The target is a DUF4952 domain-containing protein from Stenotrophomonas.

Target sequence: MPPASCCWRPFPAPACLRSRYLRRRWPSGGVQGRTDGLARPDIECQDFLQAMGRKPPGLQYVGCSQDDASYIKPMEAHYRVSGAQAAQVEAYLRETFGMPALRYVCCGWSNGAPYYWRDGPDTVRYQIGMGVESLPYERDEWPRIEAFNVTVEVLRQSP

Starting minibinder: MSEEERLKDVREYRYQGKHLRWRIMYLLGSEEISPEMLKDILRLFREFSEILKKAMRHKDYSKDREIKDILKNLEQQSEELREEIKELLA

Predicted starting complex, target first:
């Protein structure tokens, strides 16, 4: 393959040293919580934020999907919030769960790398994320964005 | 298809691709990758490739800068994932 095959890593690191590369858990920007969580095979796909009593105003539950074909057997609760209320929901998720603030990274707003949270040392681990795939631009333009997405995911099986 | 409809479509593919990429990277980050995990990685990458294919149908029909940026980002992510998987399989 041409040298371009290693394009996400900055030069001058030996970008294609296979074994070191494959053992990295996450790109350097995503250090906040790649950990093997407890599997929870008995948990039901549902409005997880409502069930834990930590659902902010303005956040609309859309539904929960699961993938039994995937090895990790994820369950994803999906939510939407208007751009007008997105800053309040972001603030809530930051204060309640410790989710990082959203940043603009090509081609939208995101909390960055996957963020994991649990409500104590022996409890279910959730992946929590917020974002939108939209160009604008500055935070003060968020009210012009139709809706942001929030996801809360549980893995029923650990790698 | 209107330009606004194309942008909405491409944004949705970007969203779907982001989730697929996240799951692939989560599996790839494991210390040991079992044959069952590898099968899942390959299935997820096939799904990502289908998302890219659908998104790329818009390439020649729009001058929108955001569409172009999203498509370029998806292509770059596909190349990165392909290299990760090739290294794993080597």
């Amino acid at each position: 393959m041409p040298p371009a095959s290693c394009c996400w890593r900055p030069f001058p690191a030996p970008a294609c040293l296979r074994s070191r590369y494959l053992r990295r858990r996450w790109p350097s920007g995503g250090v906040q919580g790649r950990t093997d969580g407890l599997a929870r095979p008995d948990i039901e796909c549902q409005d997880f934020l409502q069930a834990m009593g930590r659902k902010p105003p303005g956040l609309q539950y859309v539904g929960c999907s699961q993938d039994d074909a995937s090895y990790i057997k994820p369950m994803e609760a999906h939510y939407r919030v208007s751009g007008a209320q997105a800053a309040q929901v972001e603030a809530y998720l930051r204060e309640t769960f410790g989710m990082p603030a959203l940043r603009y990274v090509c081609c939208g707003w995101s909390n960055g790398a996957p963020y994991y949270w649990r409500d104590g040392p022996d409890t279910v681990r959730y992946q929590i994320g917020m974002g939108v795939e939209s160009l604008p631009y500055e935070r003060d333009e968020w009210p012009r964005i139709e809706a942001f997405n929030v996801t809360v995911e549980v893995l029923r099986q650990s790698p | 298809m209107s330009e606004e409809e194309r942008l909405k479509d491409v944004r949705e593919y970007r969203y779907q691709g982001k989730h697929l990429r996240w799951r692939i990277m989560y599996l790839l980050g494991s210390e040991e990758i079992s044959p069952e995990m590898l099968k899942d990685i390959l299935r997820l990458f096939r799904e990502f490739s289908e998302i890219l294919k659908k998104a790329m149908r818009h390439k020649d029909y729009s001058k929108d800068r955001e569409i172009k940026d999203i498509l370029k980002n998806l292509e770059q992510q596909s190349e990165e994932l392909r290299e990760e998987i090739k290294e794993l399989l080597a």

All structures and changes in binding described here are predicted, not measured.

## Trial 1: H19E/D40E/L52M/N73H

H19E/D40E/L52M/N73H greatly reduces predicted binding, and the binder cannot be placed reliably. In the starting design, its H19 hydrogen-bonds to target E76, and its D40 to target S70 and the Y71 backbone. E19 would bring like charges together and the longer E40 may overshoot its partners, but neither effect is isolated.

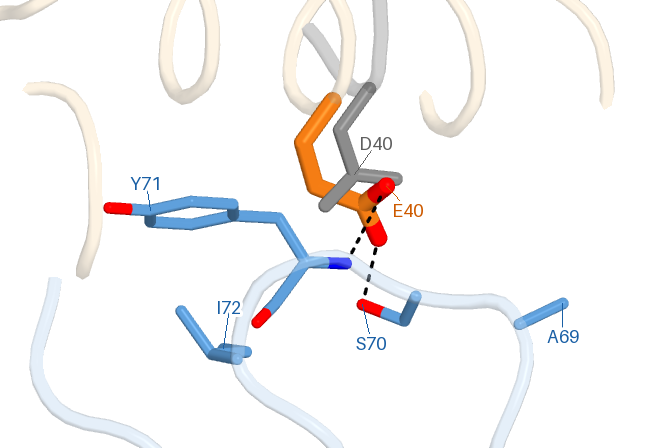
D40E near target S70 and Y71, with the old side chain gray, the new one orange and target residues blue. Throughout, dashed lines are the polar contacts of just the one model drawn; the description keeps to bonds found in a majority of the models.

## Trial 2: Y26R/S30N/R43D/D69S

With Y26R/S30N/R43D/D69S, predicted binding drops sharply and no dependable complex emerges. Binder Y26 ordinarily rests against target I72, Y116, L155 and P159, a largely nonpolar patch that probably suits a ring better than a charge. R43D also turns the salt-bridge partner of target D67 into an acid, inviting repulsion.

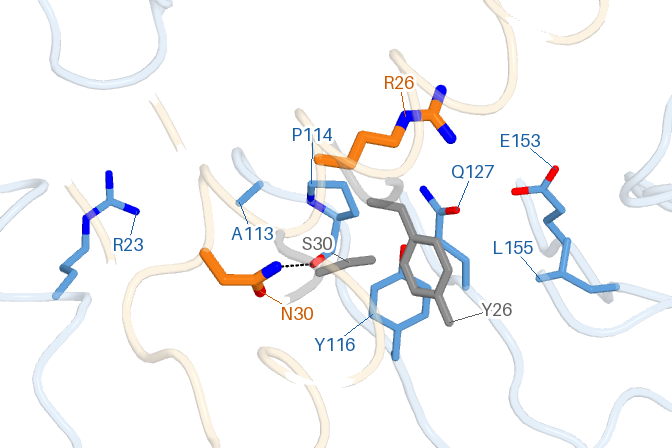
Y26R and S30N, with target P114, Y116, E153 and L155.

## Trial 3: G29D/R43F/I70V

G29D/R43F/I70V reduces predicted binding. On the binder's second helix, F43 cannot replace arginine's salt bridge to target D67. V70 still meets target C107, while D29 only grazes the target. The binder also shifts, losing hydrogen bonds to target S134 and L135, so the cost may be shared.

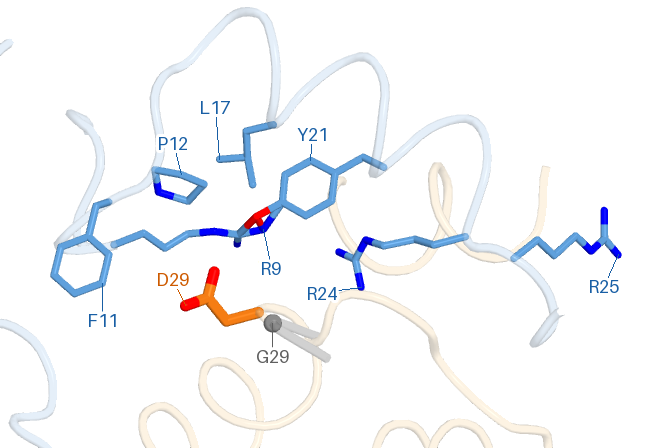
G29D, with target F11, L17 and Y21.

## Trial 4: H19K/M25R

H19K/M25R improves predicted binding and becomes the working design. On the first helix, K19 forms a salt bridge with target E76 where histidine made a hydrogen bond. R25 gives up methionine's contact with target W26 and finds no steady replacement. The new charge pair is the likelier benefit, although the binder also moves.

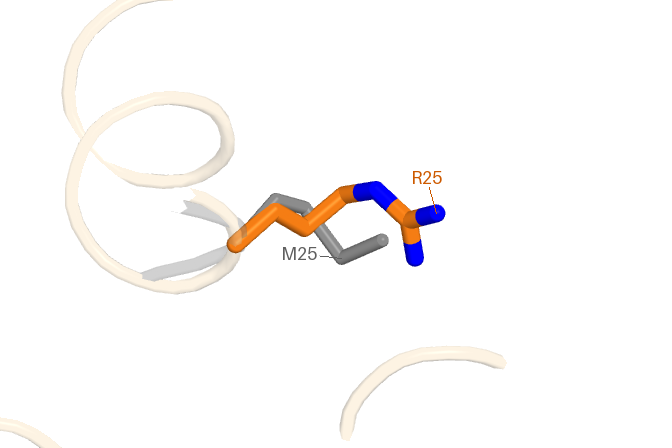
M25R, with the old binder laid onto the new pose and no target residue close enough to draw.

## Trial 5: W22R/E31P/E75K

Predicted binding is improved by W22R/E31P/E75K, and all three changes are carried forward. After the previous shift, binder W22 only brushes target G112. R22 forms salt bridges with target E76 and E153, hydrogen-bonds to Q127 and lies against P114. Binder P31 and K75 make little or no contact, which suggests that the gain comes from a long, positive side chain reaching the acids.

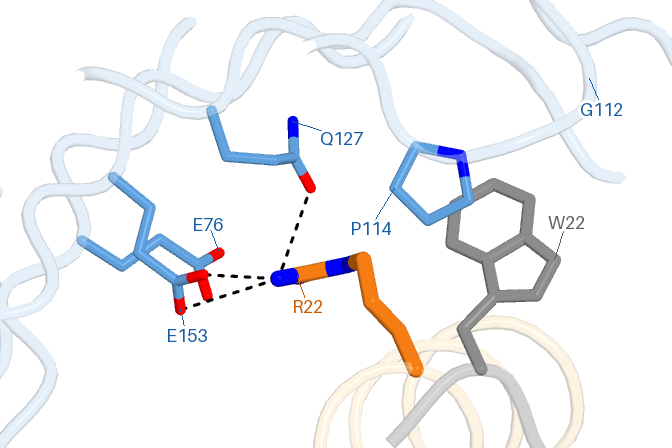
W22R, with target E76, P114, Q127 and E153.

## Trial 6: R14N/L28W

R14N/L28W greatly reduces predicted binding. Binder R14 had a salt bridge to target E133 and contacts with C106 and C107; N14 makes only a hydrogen bond to E133. Position 28 has no steady target contact before or after. The binder shifts and its R22 loses its bonds to target E76, Q127 and E153, which may matter more than the local loss.

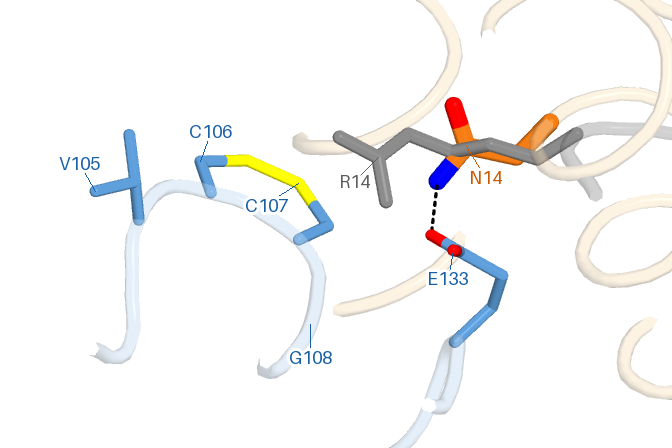
R14N, with target C106, C107 and E133.

## Trial 7: R14V/L27M/S30A/P31E

R14V/L27M/S30A/P31E improves predicted binding and gives the new working design, with the original E31 restored. Binder V14 simply leans against target E133, so a salt bridge from this position is evidently dispensable. M27 keeps contact with target I72 but not Y71, and A30 stays against target P159. As the binder resettles, its K8 gains a salt bridge to target E146 and its R11 meets target V132. No single change can be credited.

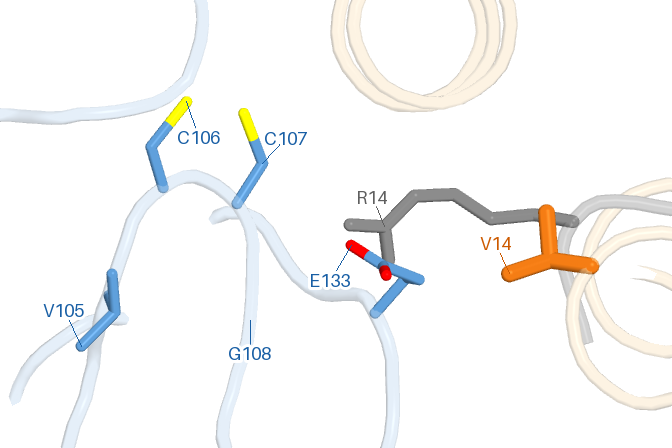
R14V, with target C106, C107 and E133.

## Trial 8: K19R/R25T/N73V/E84N

Under K19R/R25T/N73V/E84N, predicted binding is greatly reduced. Binder R19 keeps the salt bridge to target E76 and adds a hydrogen bond to S65, while T25, V73 and N84 engage target W26, C106 and Y21, respectively. These gains do not explain the result. A possible cause is the accompanying shift, which separates binder K8 and R11 from target E146 and V132.

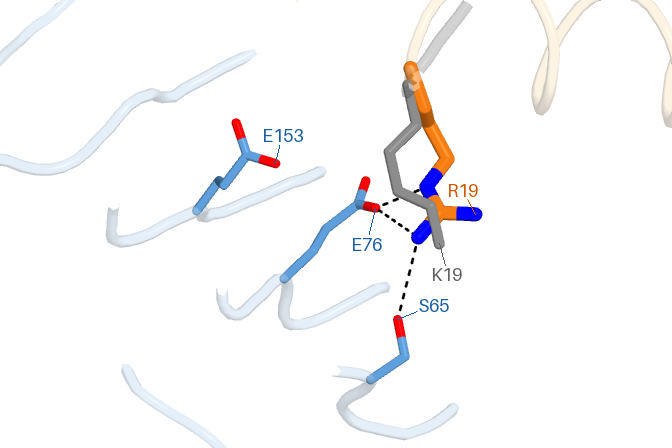
K19R, with target S65, E76 and E153.

## Trial 9: Y15F/E32V

Y15F/E32V leaves predicted binding essentially unchanged and is not kept. Lacking tyrosine's hydroxyl, binder F15 loses the hydrogen bonds to target E76 and T151, but its ring sits against H78, N149 and T151. Loop position 32 stays clear of the target. The ring may matter more than the hydroxyl, though new bonds from binder R22 could be compensating.

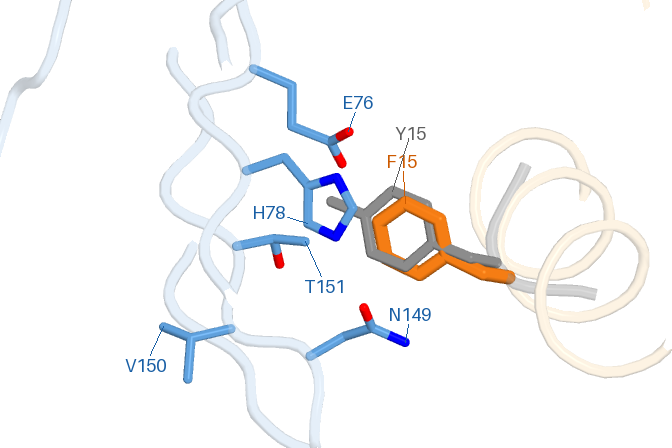
Y15F, with target E76, H78, N149 and T151.

## Trial 10: R22I/R23F/A30P/R65V

R22I/R23F/A30P/R65V sharply reduces predicted binding, leaving the binder's placement uncertain. In the working design, R22 and R23 both form salt bridges with target E153, and nonpolar replacements would deprive that acid of both partners. The other changes could also disturb contacts with target P159 and L135.

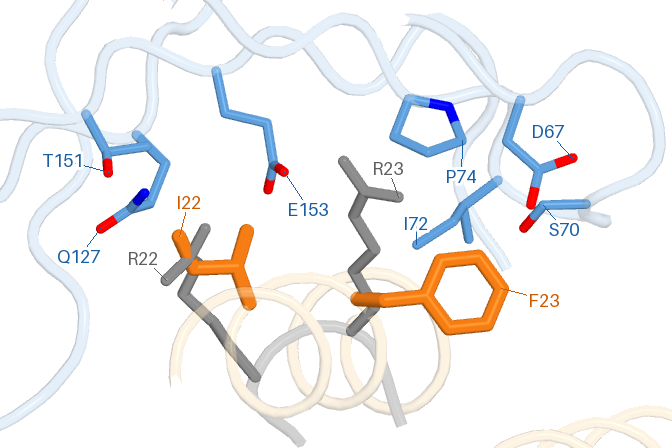
R22I and R23F laid onto the earlier design's pose, with target I72, P74, Q127 and E153.

## Trial 11: R22Q/L28I/M37V

Predicted binding is reduced with R22Q/L28I/M37V. Binder Q22 still meets target P114 and hydrogen-bonds to Q127 but, being neutral, loses the salt bridge to E153. V37 preserves methionine's contacts with target Y71 and P159, and I28 makes none steadily. Binder K19 also loses its salt bridge to target E76, so weaker charge pairing is a plausible cause.

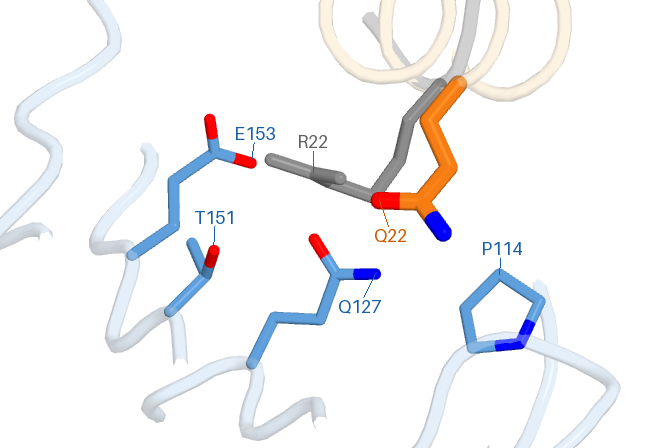
R22Q, with target P114, Q127 and E153.

## Trial 12: M37A/L44A/R65K/L88F

M37A/L44A/R65K/L88F greatly reduces predicted binding and yields no trustworthy arrangement. Alanine is probably too short to cover target Y71 and P159 as methionine and valine do. L44A may weaken the binder's own helix packing, and the other two changes alter residues that touch target L135 and W26.

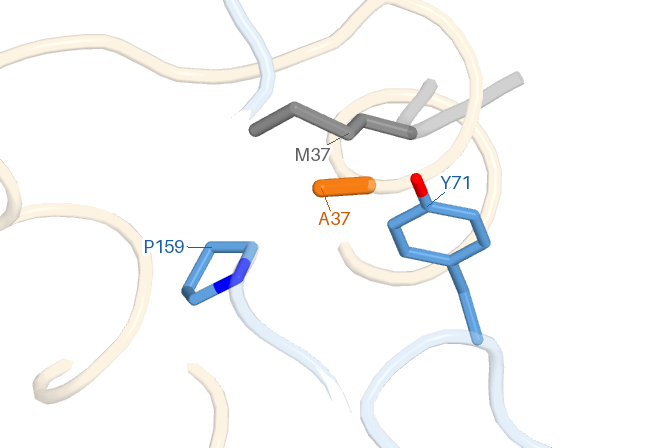
M37A, with target Y71 and P159.

## Trial 13: K8V/E36F/L88Q

The combination K8V/E36F/L88Q reduces predicted binding. Binder V8 loses the salt bridge to target E146, F36 makes less contact with target Y71 than glutamate did, and the polar Q88 lets go of target W26. Each loss at the rim of the interface could contribute.

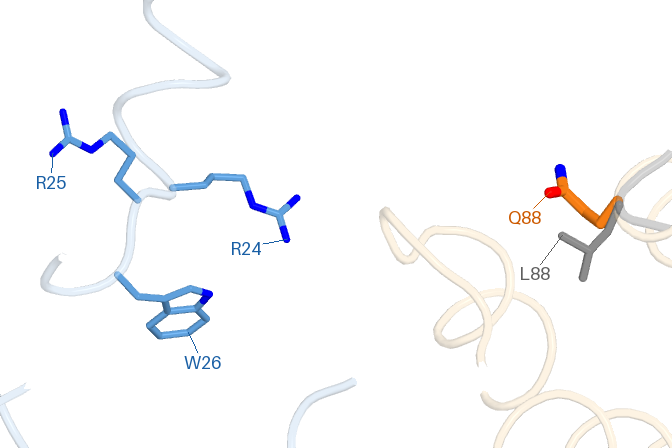
L88Q, with target R24, R25 and W26.

## Trial 14: K19Y/S34G/D40E

For K19Y/S34G/D40E, predicted binding is greatly reduced and the complex is unresolved. Binder Y19 cannot form a salt bridge with target E76, and E40 may be too long for the hydrogen bonds to target S70 and Y71. As in trial 1, D40E accompanies a change at position 19, so their effects cannot be separated.

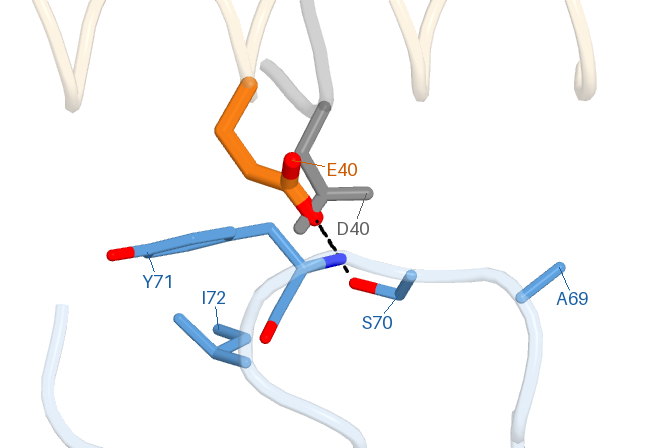
D40E, with target S70, Y71 and I72.

## Trial 15: K8F/R22H

K8F/R22H greatly reduces predicted binding. Neither new residue holds a steady contact, so the salt bridges to target E146 and E153 both disappear, and binder Y15 loses its hydrogen bond to target T151. Histidine, shorter than arginine and mostly neutral, seems a poor substitute at position 22.

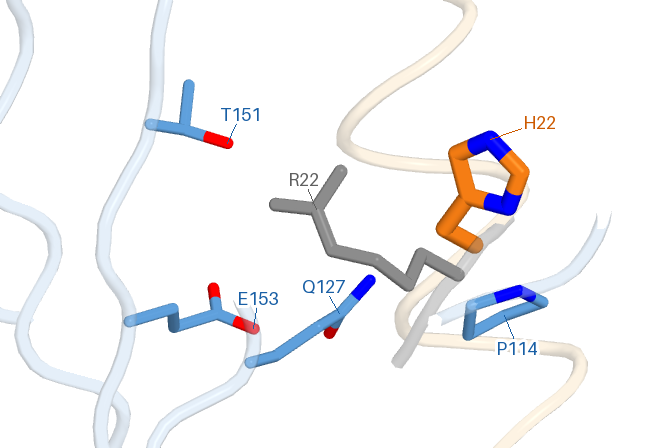
R22H, with target P114, Q127 and E153.

## The final design

The best design is that of trial 7. It carries R14V/H19K/W22R/M25R/L27M/S30A/E75K, and its predicted binding is greatly improved over the start.

Final sequence: MSEEERLKDVREYVYQGKKLRRRIRYMLGAEEISPEMLKDILRLFREFSEILKKAMRHKDYSKDREIKDILKNLKQQSEELREEIKELLA

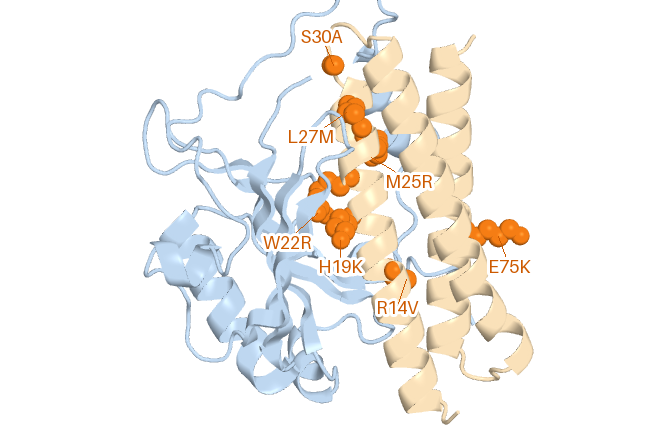
The final complex, with the target pale blue, the binder pale orange and side chains that differ from the start as orange spheres.

The predictions favor a first helix that presents long, positive side chains to the target's acids: K8 to E146, K18 to E133, K19 to E76, and R22 and R23 to E153. Arginine at 22 has the strongest support. Binder position 15 accepts either tyrosine or phenylalanine against target H78 and N149, and valine suffices at 14.

They also favor nonpolar cover, with binder Y26 against target I72, Y116, L155 and P159, and binder M37 against target Y71 and P159. On the second helix, the short acid D40 suits target S70 and the Y71 backbone, and R43 pairs with target D67. On the third, L88 rests against target W26.

Since the changes came in groups, the cautions are inferences: avoid removing or reversing the positive charges at binder positions 8, 19, 22, 23 and 43, putting a charge at 26, shrinking 37 to alanine or lengthening 40. Extra contacts are not favored when they come at the expense of those along the first helix.